Side-chain changes in a minibinder against ribosomal protein uL29

The target is uL29, a protein of the large ribosomal subunit, from a Legionellales bacterium.

Target sequence: MKTSELREKTDEELQSLLTEELRSQFNLRMRKGTGQLDKPSEIKKTRRNIARINTILNENKASIDKEKI

Starting binder, a 94-residue minibinder: SMTEVEVIIELLQELIEILEGILGKPVDAKAISEGLDDIKRVVDKAAERYPRIRAIKDKVDKIIELAKQVIEKGENKEELKKELSDFKEELENN

Computed backbone of the complex, before any changes:
């Protein structure tokens, strides 16, 4: 998932994507915990995606605060 | 399409099924605990926004605490089974 694609989304869409990525991360960690995880690199992918989404949400929030009147 | 509340409810139903399946089995306690912490963060944040999630937050917290006791010490399995069954029914009835 490219950062440029994420920047095109509304905050509501980004929150929905964040929740889906957190759901994926949870399932991957539970699979790891039960010895059922085939691709450990997928946990790193979800972590990076979560970080990207949070970064954009924080940037949007900071931008709104600076333009606030 | 699914709302954020509907996604969280499905996530909690998945949590219940997974916890029911690992009772009495050897697991990687660290990995499971990290997954439980993921759920707590999702529910805590959502509870600030959604009364439906806020209403179930205490049950989620109790289940997470019991699950950690089960995976770390092997204790309270009967209480966890009861809480999972009760919560499962609650989520189905909405």
């Amino acid at each position: 998932m490219k950062t440029s694609e994420l920047r095109e989304k509304t905050d509501e869409e980004l929150q929905s994507l964040l929740t889906e990525e957190l759901r994926s991360q949870f399932n991957l960690r539970m699979r790891k915990g039960t010895g059922q995880l085939d691709k450990p690199s997928e946990i790193k992918k979800t972590r990076r995606n979560i970080a990207r989404i949070n970064t954009i949400l924080n940037e949007n929030k900071a931008s709104i605060d600076k333009e606030k009147i | 399409s699914m709302t954020e509340v509907e996604v969280i409810i499905e996530l909690l139903q998945e949590l219940i099924e997974i916890l029911e399946g690992i009772l009495g089995k050897p697991v990687d306690a660290k990995a499971i605990s990290e997954g439980l912490d993921d759920i707590k963060r999702v529910v805590d944040k959502a509870a600030e926004r959604y009364p439906r999630i806020r209403a179930i937050k205490d049950k989620v917290d109790k289940i997470i605490e019991l699950a950690k006791q089960v995976i770390e010490k092997g204790e309270n399995k009967e209480e966890l089974k009861k809480e999972l069954s009760d919560f499962k029914e609650e989520l189905e009835n909405n």

The site is a mostly helical stretch from target Q15 to Q36, where nonpolar L22, F26 and M30 lie among positively charged R23, R29 and K32. The binder meets it with helices 1 and 2 and the loop between them. Structures and outcomes here are all model predictions, so experiments might show otherwise. Each step changes binder residues in the parent sequence, the best design so far.

Step 1. With E14W, D28Y, A31W and E34W, the binder is predicted to bind less readily. In the parent, E14 forms a salt bridge with target R23, while D28, A31 and E34 touch target G33, K32 and R29. Aromatic rings may crowd these positions and remove useful charge, but the variant cannot be placed reliably, and no single change can be blamed. The parent stays.

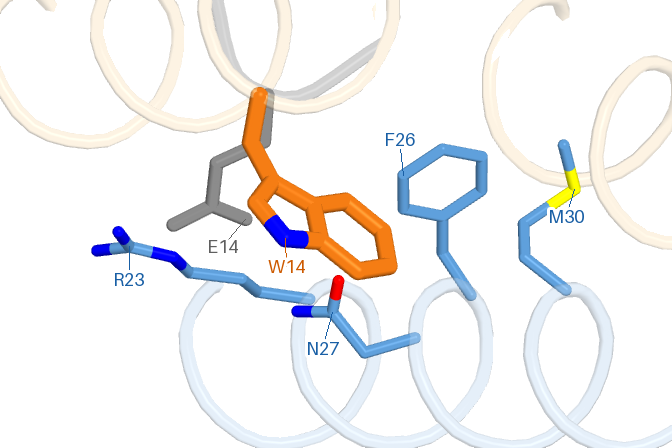
E14W, laid onto the parent's pose, near target R23, F26, N27 and M30, with the old side chain gray, the new one orange and target residues blue. Here and below, any dashes link polar atoms that lie close in one sampled model; the text follows the consensus of the predictions, so the two can differ.

Step 2. Per the model, R49S probably leaves recognition of the target intact. Binder R49, in helix 2, only grazes target Q15, so shortening it may cost little, although the variant's pose is uncertain. The change is not kept.

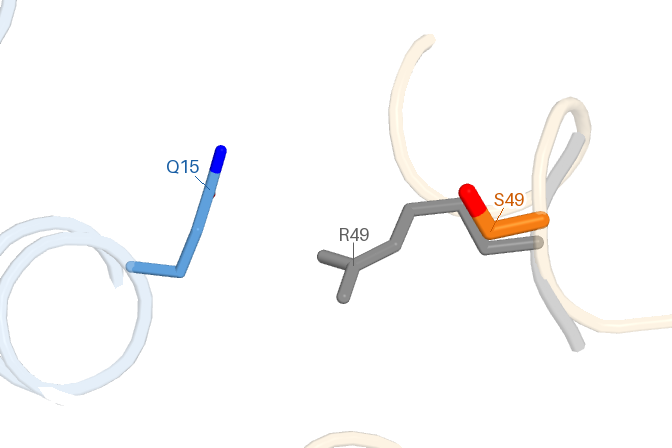
R49S near target Q15.

Step 3. Next to the parent sequence, the M2Q and G35R variant is predicted to bind worse. Binder M2 has no lasting target contact, while G35 in helix 2 lies just within reach of target F26, R29 and M30. Arginine there could add bulk and charge repulsion, but no dependable pose is available to check this. Both changes are dropped.

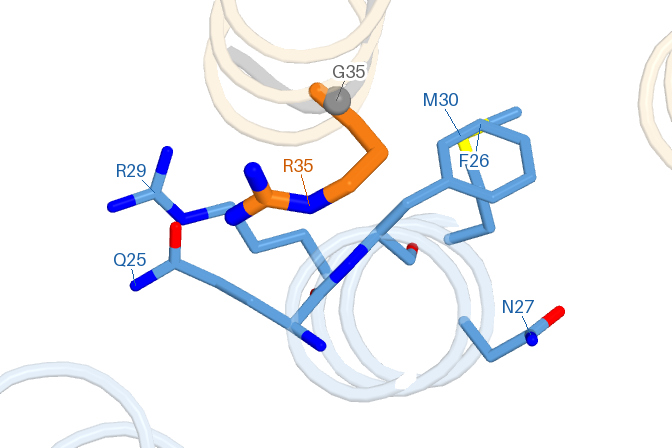
G35R, laid onto the parent's pose, near target F26, R29 and M30.

Step 4. The modelled interface after L11M is plausibly far more stable. Like the leucine, methionine in helix 1 packs against target R23 and F26. Target F26 also gains contact with binder D38 and loses it with I18. The flexible, unbranched side chain may fit this surface better, though the contacts alone do not explain so large a gain. This becomes the parent sequence.

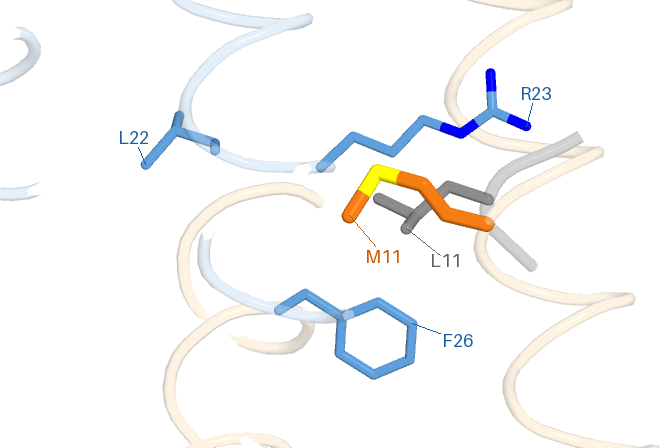
L11M beside target L22, R23 and F26.

Step 5. Carrying T3S, the binder is expected to bind much as before. Neither threonine nor serine holds a steady target contact from this spot near the binder's N-terminus, so the lost methyl group probably matters little. T3 stays.

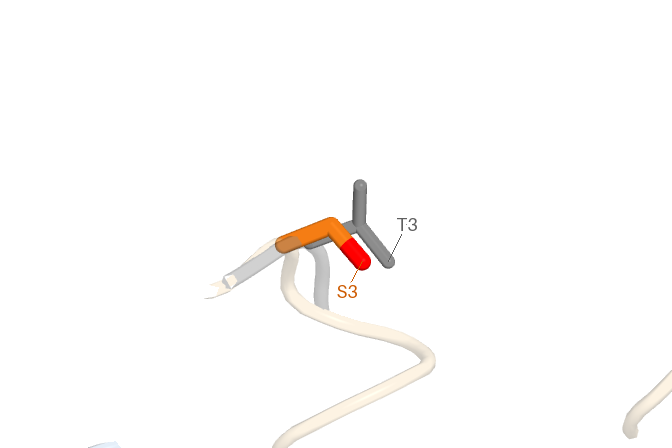
T3S, with no target residue close enough to be drawn.

Step 6. According to the model, V42W probably impairs recognition. Valine in helix 2 rests on target L22, and tryptophan extends to T19 and R23 as well. However, binder M11 loses its packing on R23, and binder E14 loses a hydrogen bond to target N27. The ring seems to disturb helix 1 contacts worth more than those it adds. V42 stays.

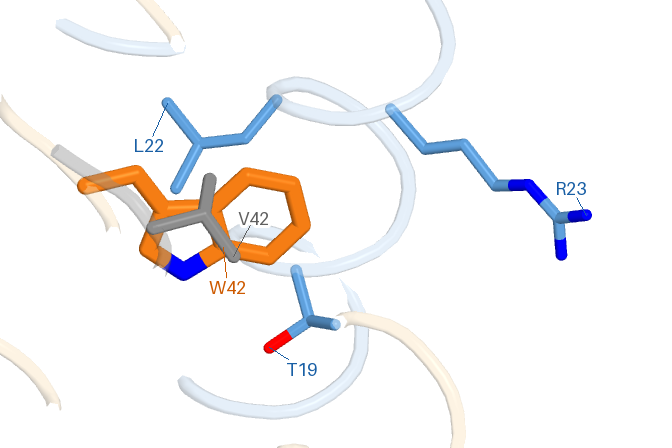
V42W beside target T19, L22 and R23.

Step 7. Compared with the parent, the I18H and A31P variant binds better in the prediction. Binder I18 packs only on target M30, whereas histidine also reaches F26 and hydrogen-bonds to N27, as suits a ring that is both flat and polar. Proline, at the start of helix 2, keeps alanine's contact with target K32 and adds G33. Either change could be responsible, and both enter the parent sequence.

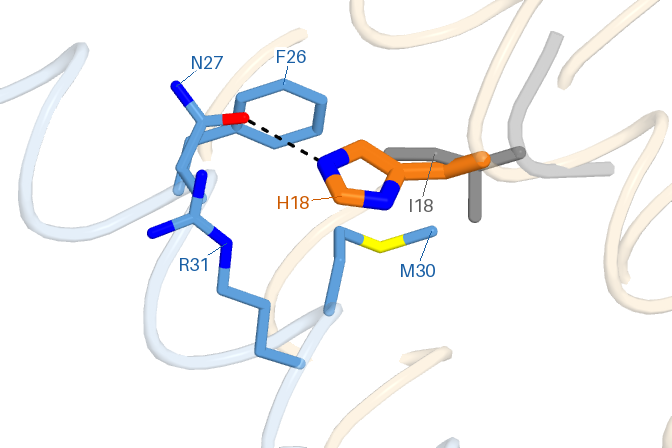
I18H beside target F26, N27, M30 and R31.

Step 8. After L19F, the computed interface is plausibly as stable as before. Leucine in helix 1 only brushes target M30, while phenylalanine packs against it. Binder E4 and I8 gain contacts too, but M11 and D38 lose theirs with target F26, so gains and losses may cancel. L19 stays.

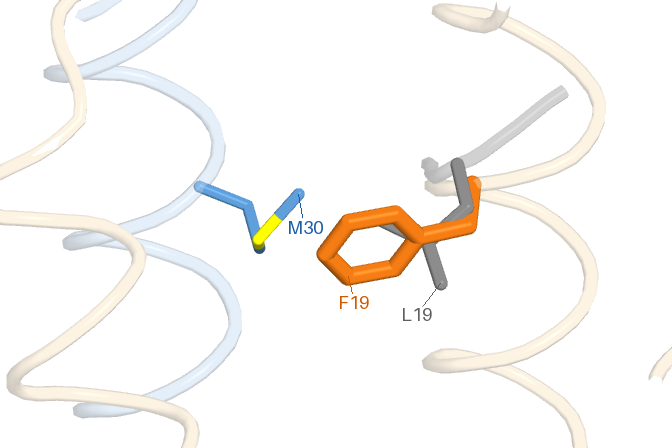
L19F beside target M30.

Step 9. With E10A and H18R, the binder is predicted to bind less readily. Alanine gives up E10's salt bridge to target R23. Arginine keeps the histidine's contacts with target N27 and M30 but not F26, which also loses binder M11 and D38. Poorer cover of that aromatic ring is a possible cause, though the two changes cannot be separated. Neither is kept.

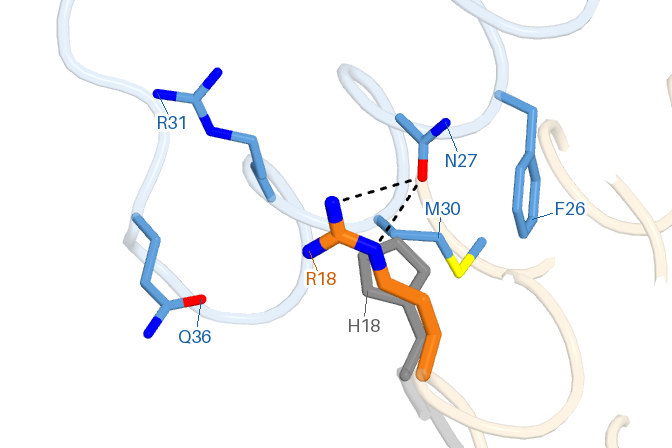
H18R near target F26, N27, M30 and R31.

Step 10. In the model, E14K with D28N probably impairs recognition severely. Binder E14 has a salt bridge to target R23 and a hydrogen bond to N27. Lysine makes neither and brings positive charge near the arginine. Asparagine retains D28's backbone hydrogen bond to target G33, so the charge reversal at 14 is the likelier cause, although it is not tested alone. The parent stays.

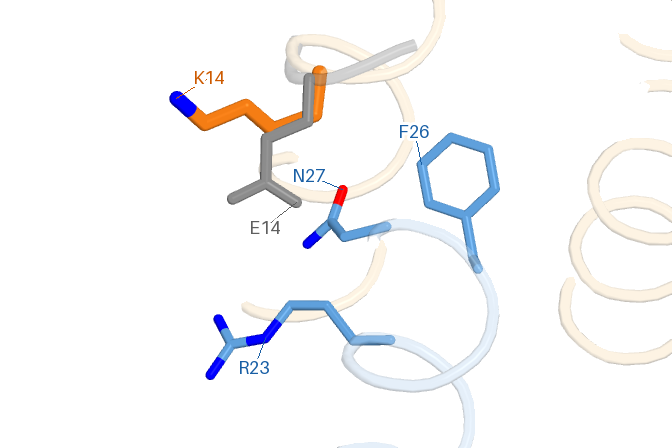
E14K near target R23, F26 and N27.

Step 11. Relative to the parent, the V7I and G24D variant is predicted to bind better. Valine in helix 1 packs on target T19 and R23, while the longer isoleucine covers S16, T19 and E20. Nearby, binder E4 gains a hydrogen bond to target Q15. Binder loop position 24 has no steady contact before or after, which points to I7 without ruling out an indirect effect of D24. Both are carried forward.

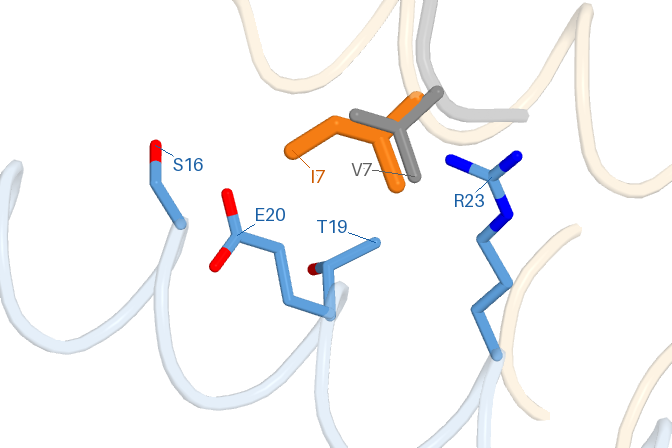
V7I beside target S16, T19, E20 and R23.

Step 12. The interface after I8V and E14D is modelled as about equally stable. Either residue at binder position 8 only skims target T19. Aspartate keeps the glutamate's bonds to target R23 and N27 and also packs on N27, while binder E4 loses target Q15. A shorter acid thus appears adequate at 14. The pair is not adopted.

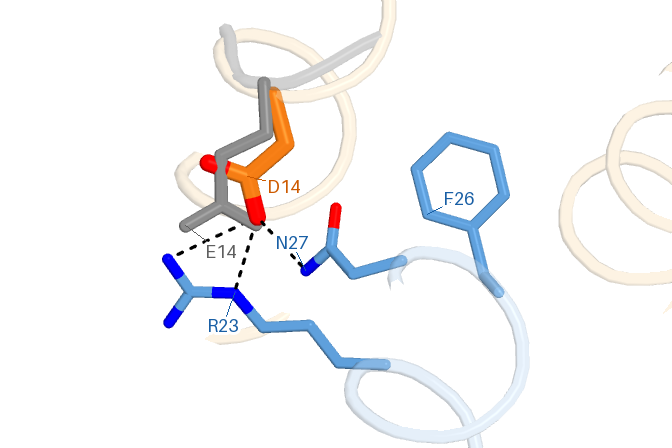
E14D beside target R23, F26 and N27.

Step 13. Given E10D and E34R, the binder is expected to bind about as readily as before. Aspartate at 10 falls short of the salt bridge to target R23. Arginine at 34, in helix 2, still packs on target R29 but replaces a salt bridge with neighbouring like charges. The contacts do not explain this tolerance, though it suggests both bridges are dispensable. The parent stays.

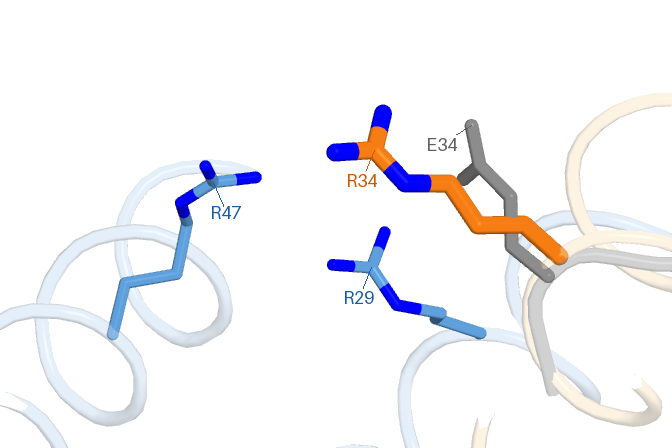
E34R near target R29 and R47.

Step 14. Per the model, E4Q with E34D probably leaves recognition intact. Glutamine keeps E4's hydrogen bond to target T19 but loses Q15. Aspartate packs on target R29 without the salt bridge, again suggesting that binder position 34 can do without it. Neither change is kept.

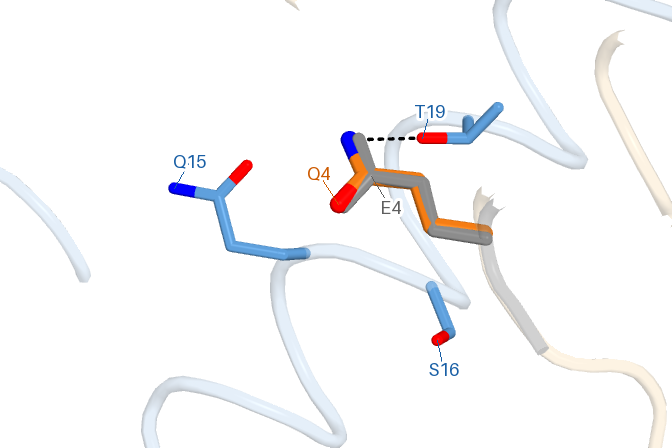
E4Q near target Q15, S16 and T19.

Step 15. Next to the parent sequence, the I7H and P31D variant is predicted to bind worse. Histidine touches only target T19, giving up isoleucine's packing on S16 and E20, and binder E4 loses its bond to Q15. Aspartate keeps proline's contacts and adds a salt bridge to target K32. That bridge apparently cannot offset the lost packing, the loss of proline's rigidity, or both. The parent stays.

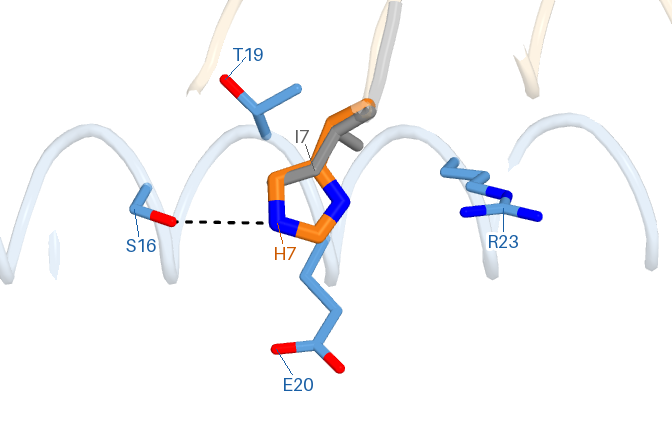
I7H near target S16, T19, E20 and R23.

Step 16. After E14D, I39V, S85E and N94L, the predicted interface is plausibly more stable. D14 again keeps the bonds to target R23 and N27 and adds packing on N27. Valine in helix 2 rests on target F26 as isoleucine does, and binder D38 regains that ring. Binder positions 85, in helix 4, and 94, at the C-terminus, make no steady target contact. E14D brings no clear gain alongside I8V in step 12, and the contacts do not reveal which change helps here. All four are kept.

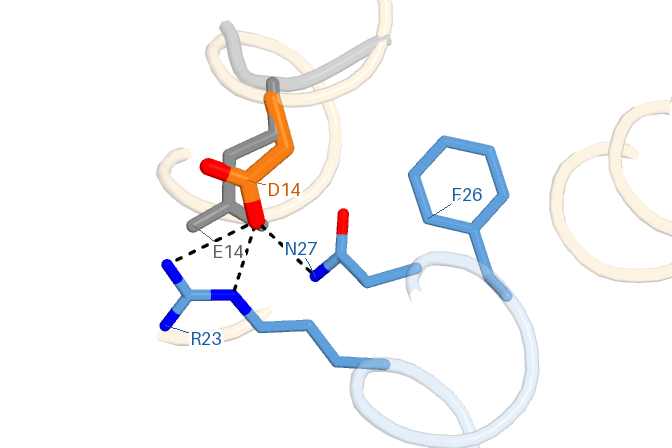
E14D beside target R23, F26 and N27.

The step 16 variant is the best overall, with a confidently modelled interface and far better predicted binding than the start. It carries V7I, L11M, E14D, I18H, G24D, A31P, I39V, S85E and N94L.

Final binder: SMTEVEIIIEMLQDLIEHLEGILDKPVDAKPISEGLDDVKRVVDKAAERYPRIRAIKDKVDKIIELAKQVIEKGENKEELKKELEDFKEELENL

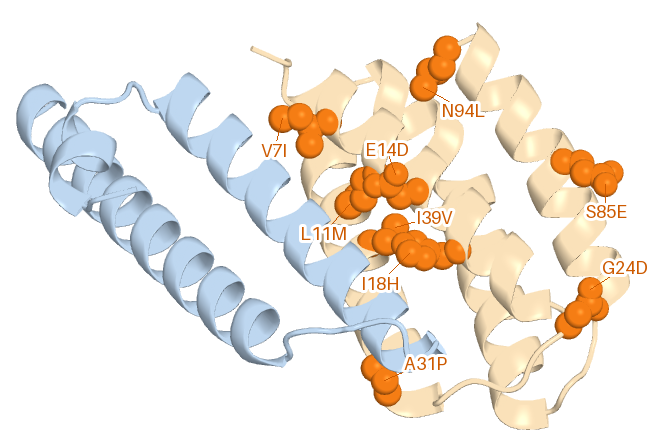
The final complex, with the target pale blue, the binder pale orange and side chains that differ from the start as orange spheres.

The predictions favor a binder that surrounds target F26 with moderately sized side chains. Methionine at binder position 11 has the clearest support, joined by L15, V39 and a histidine at 18 that also bonds to target N27. They favor an acid of either length at binder 14, facing target R23 and N27, and an aliphatic residue such as isoleucine at 7, against target T19. Binder D28, P31 and I32 cover the region around target G33, and D38 pairs with target R29, while the salt bridges from binder 10 and 34 seem optional.

The predictions disfavor tryptophan in place of the compact valine at binder 42. With less certainty, since these changes come in combinations, they also argue against lysine at 14, arginine at 18 or 35, histidine at 7, and several large aromatic residues added across the interface at once.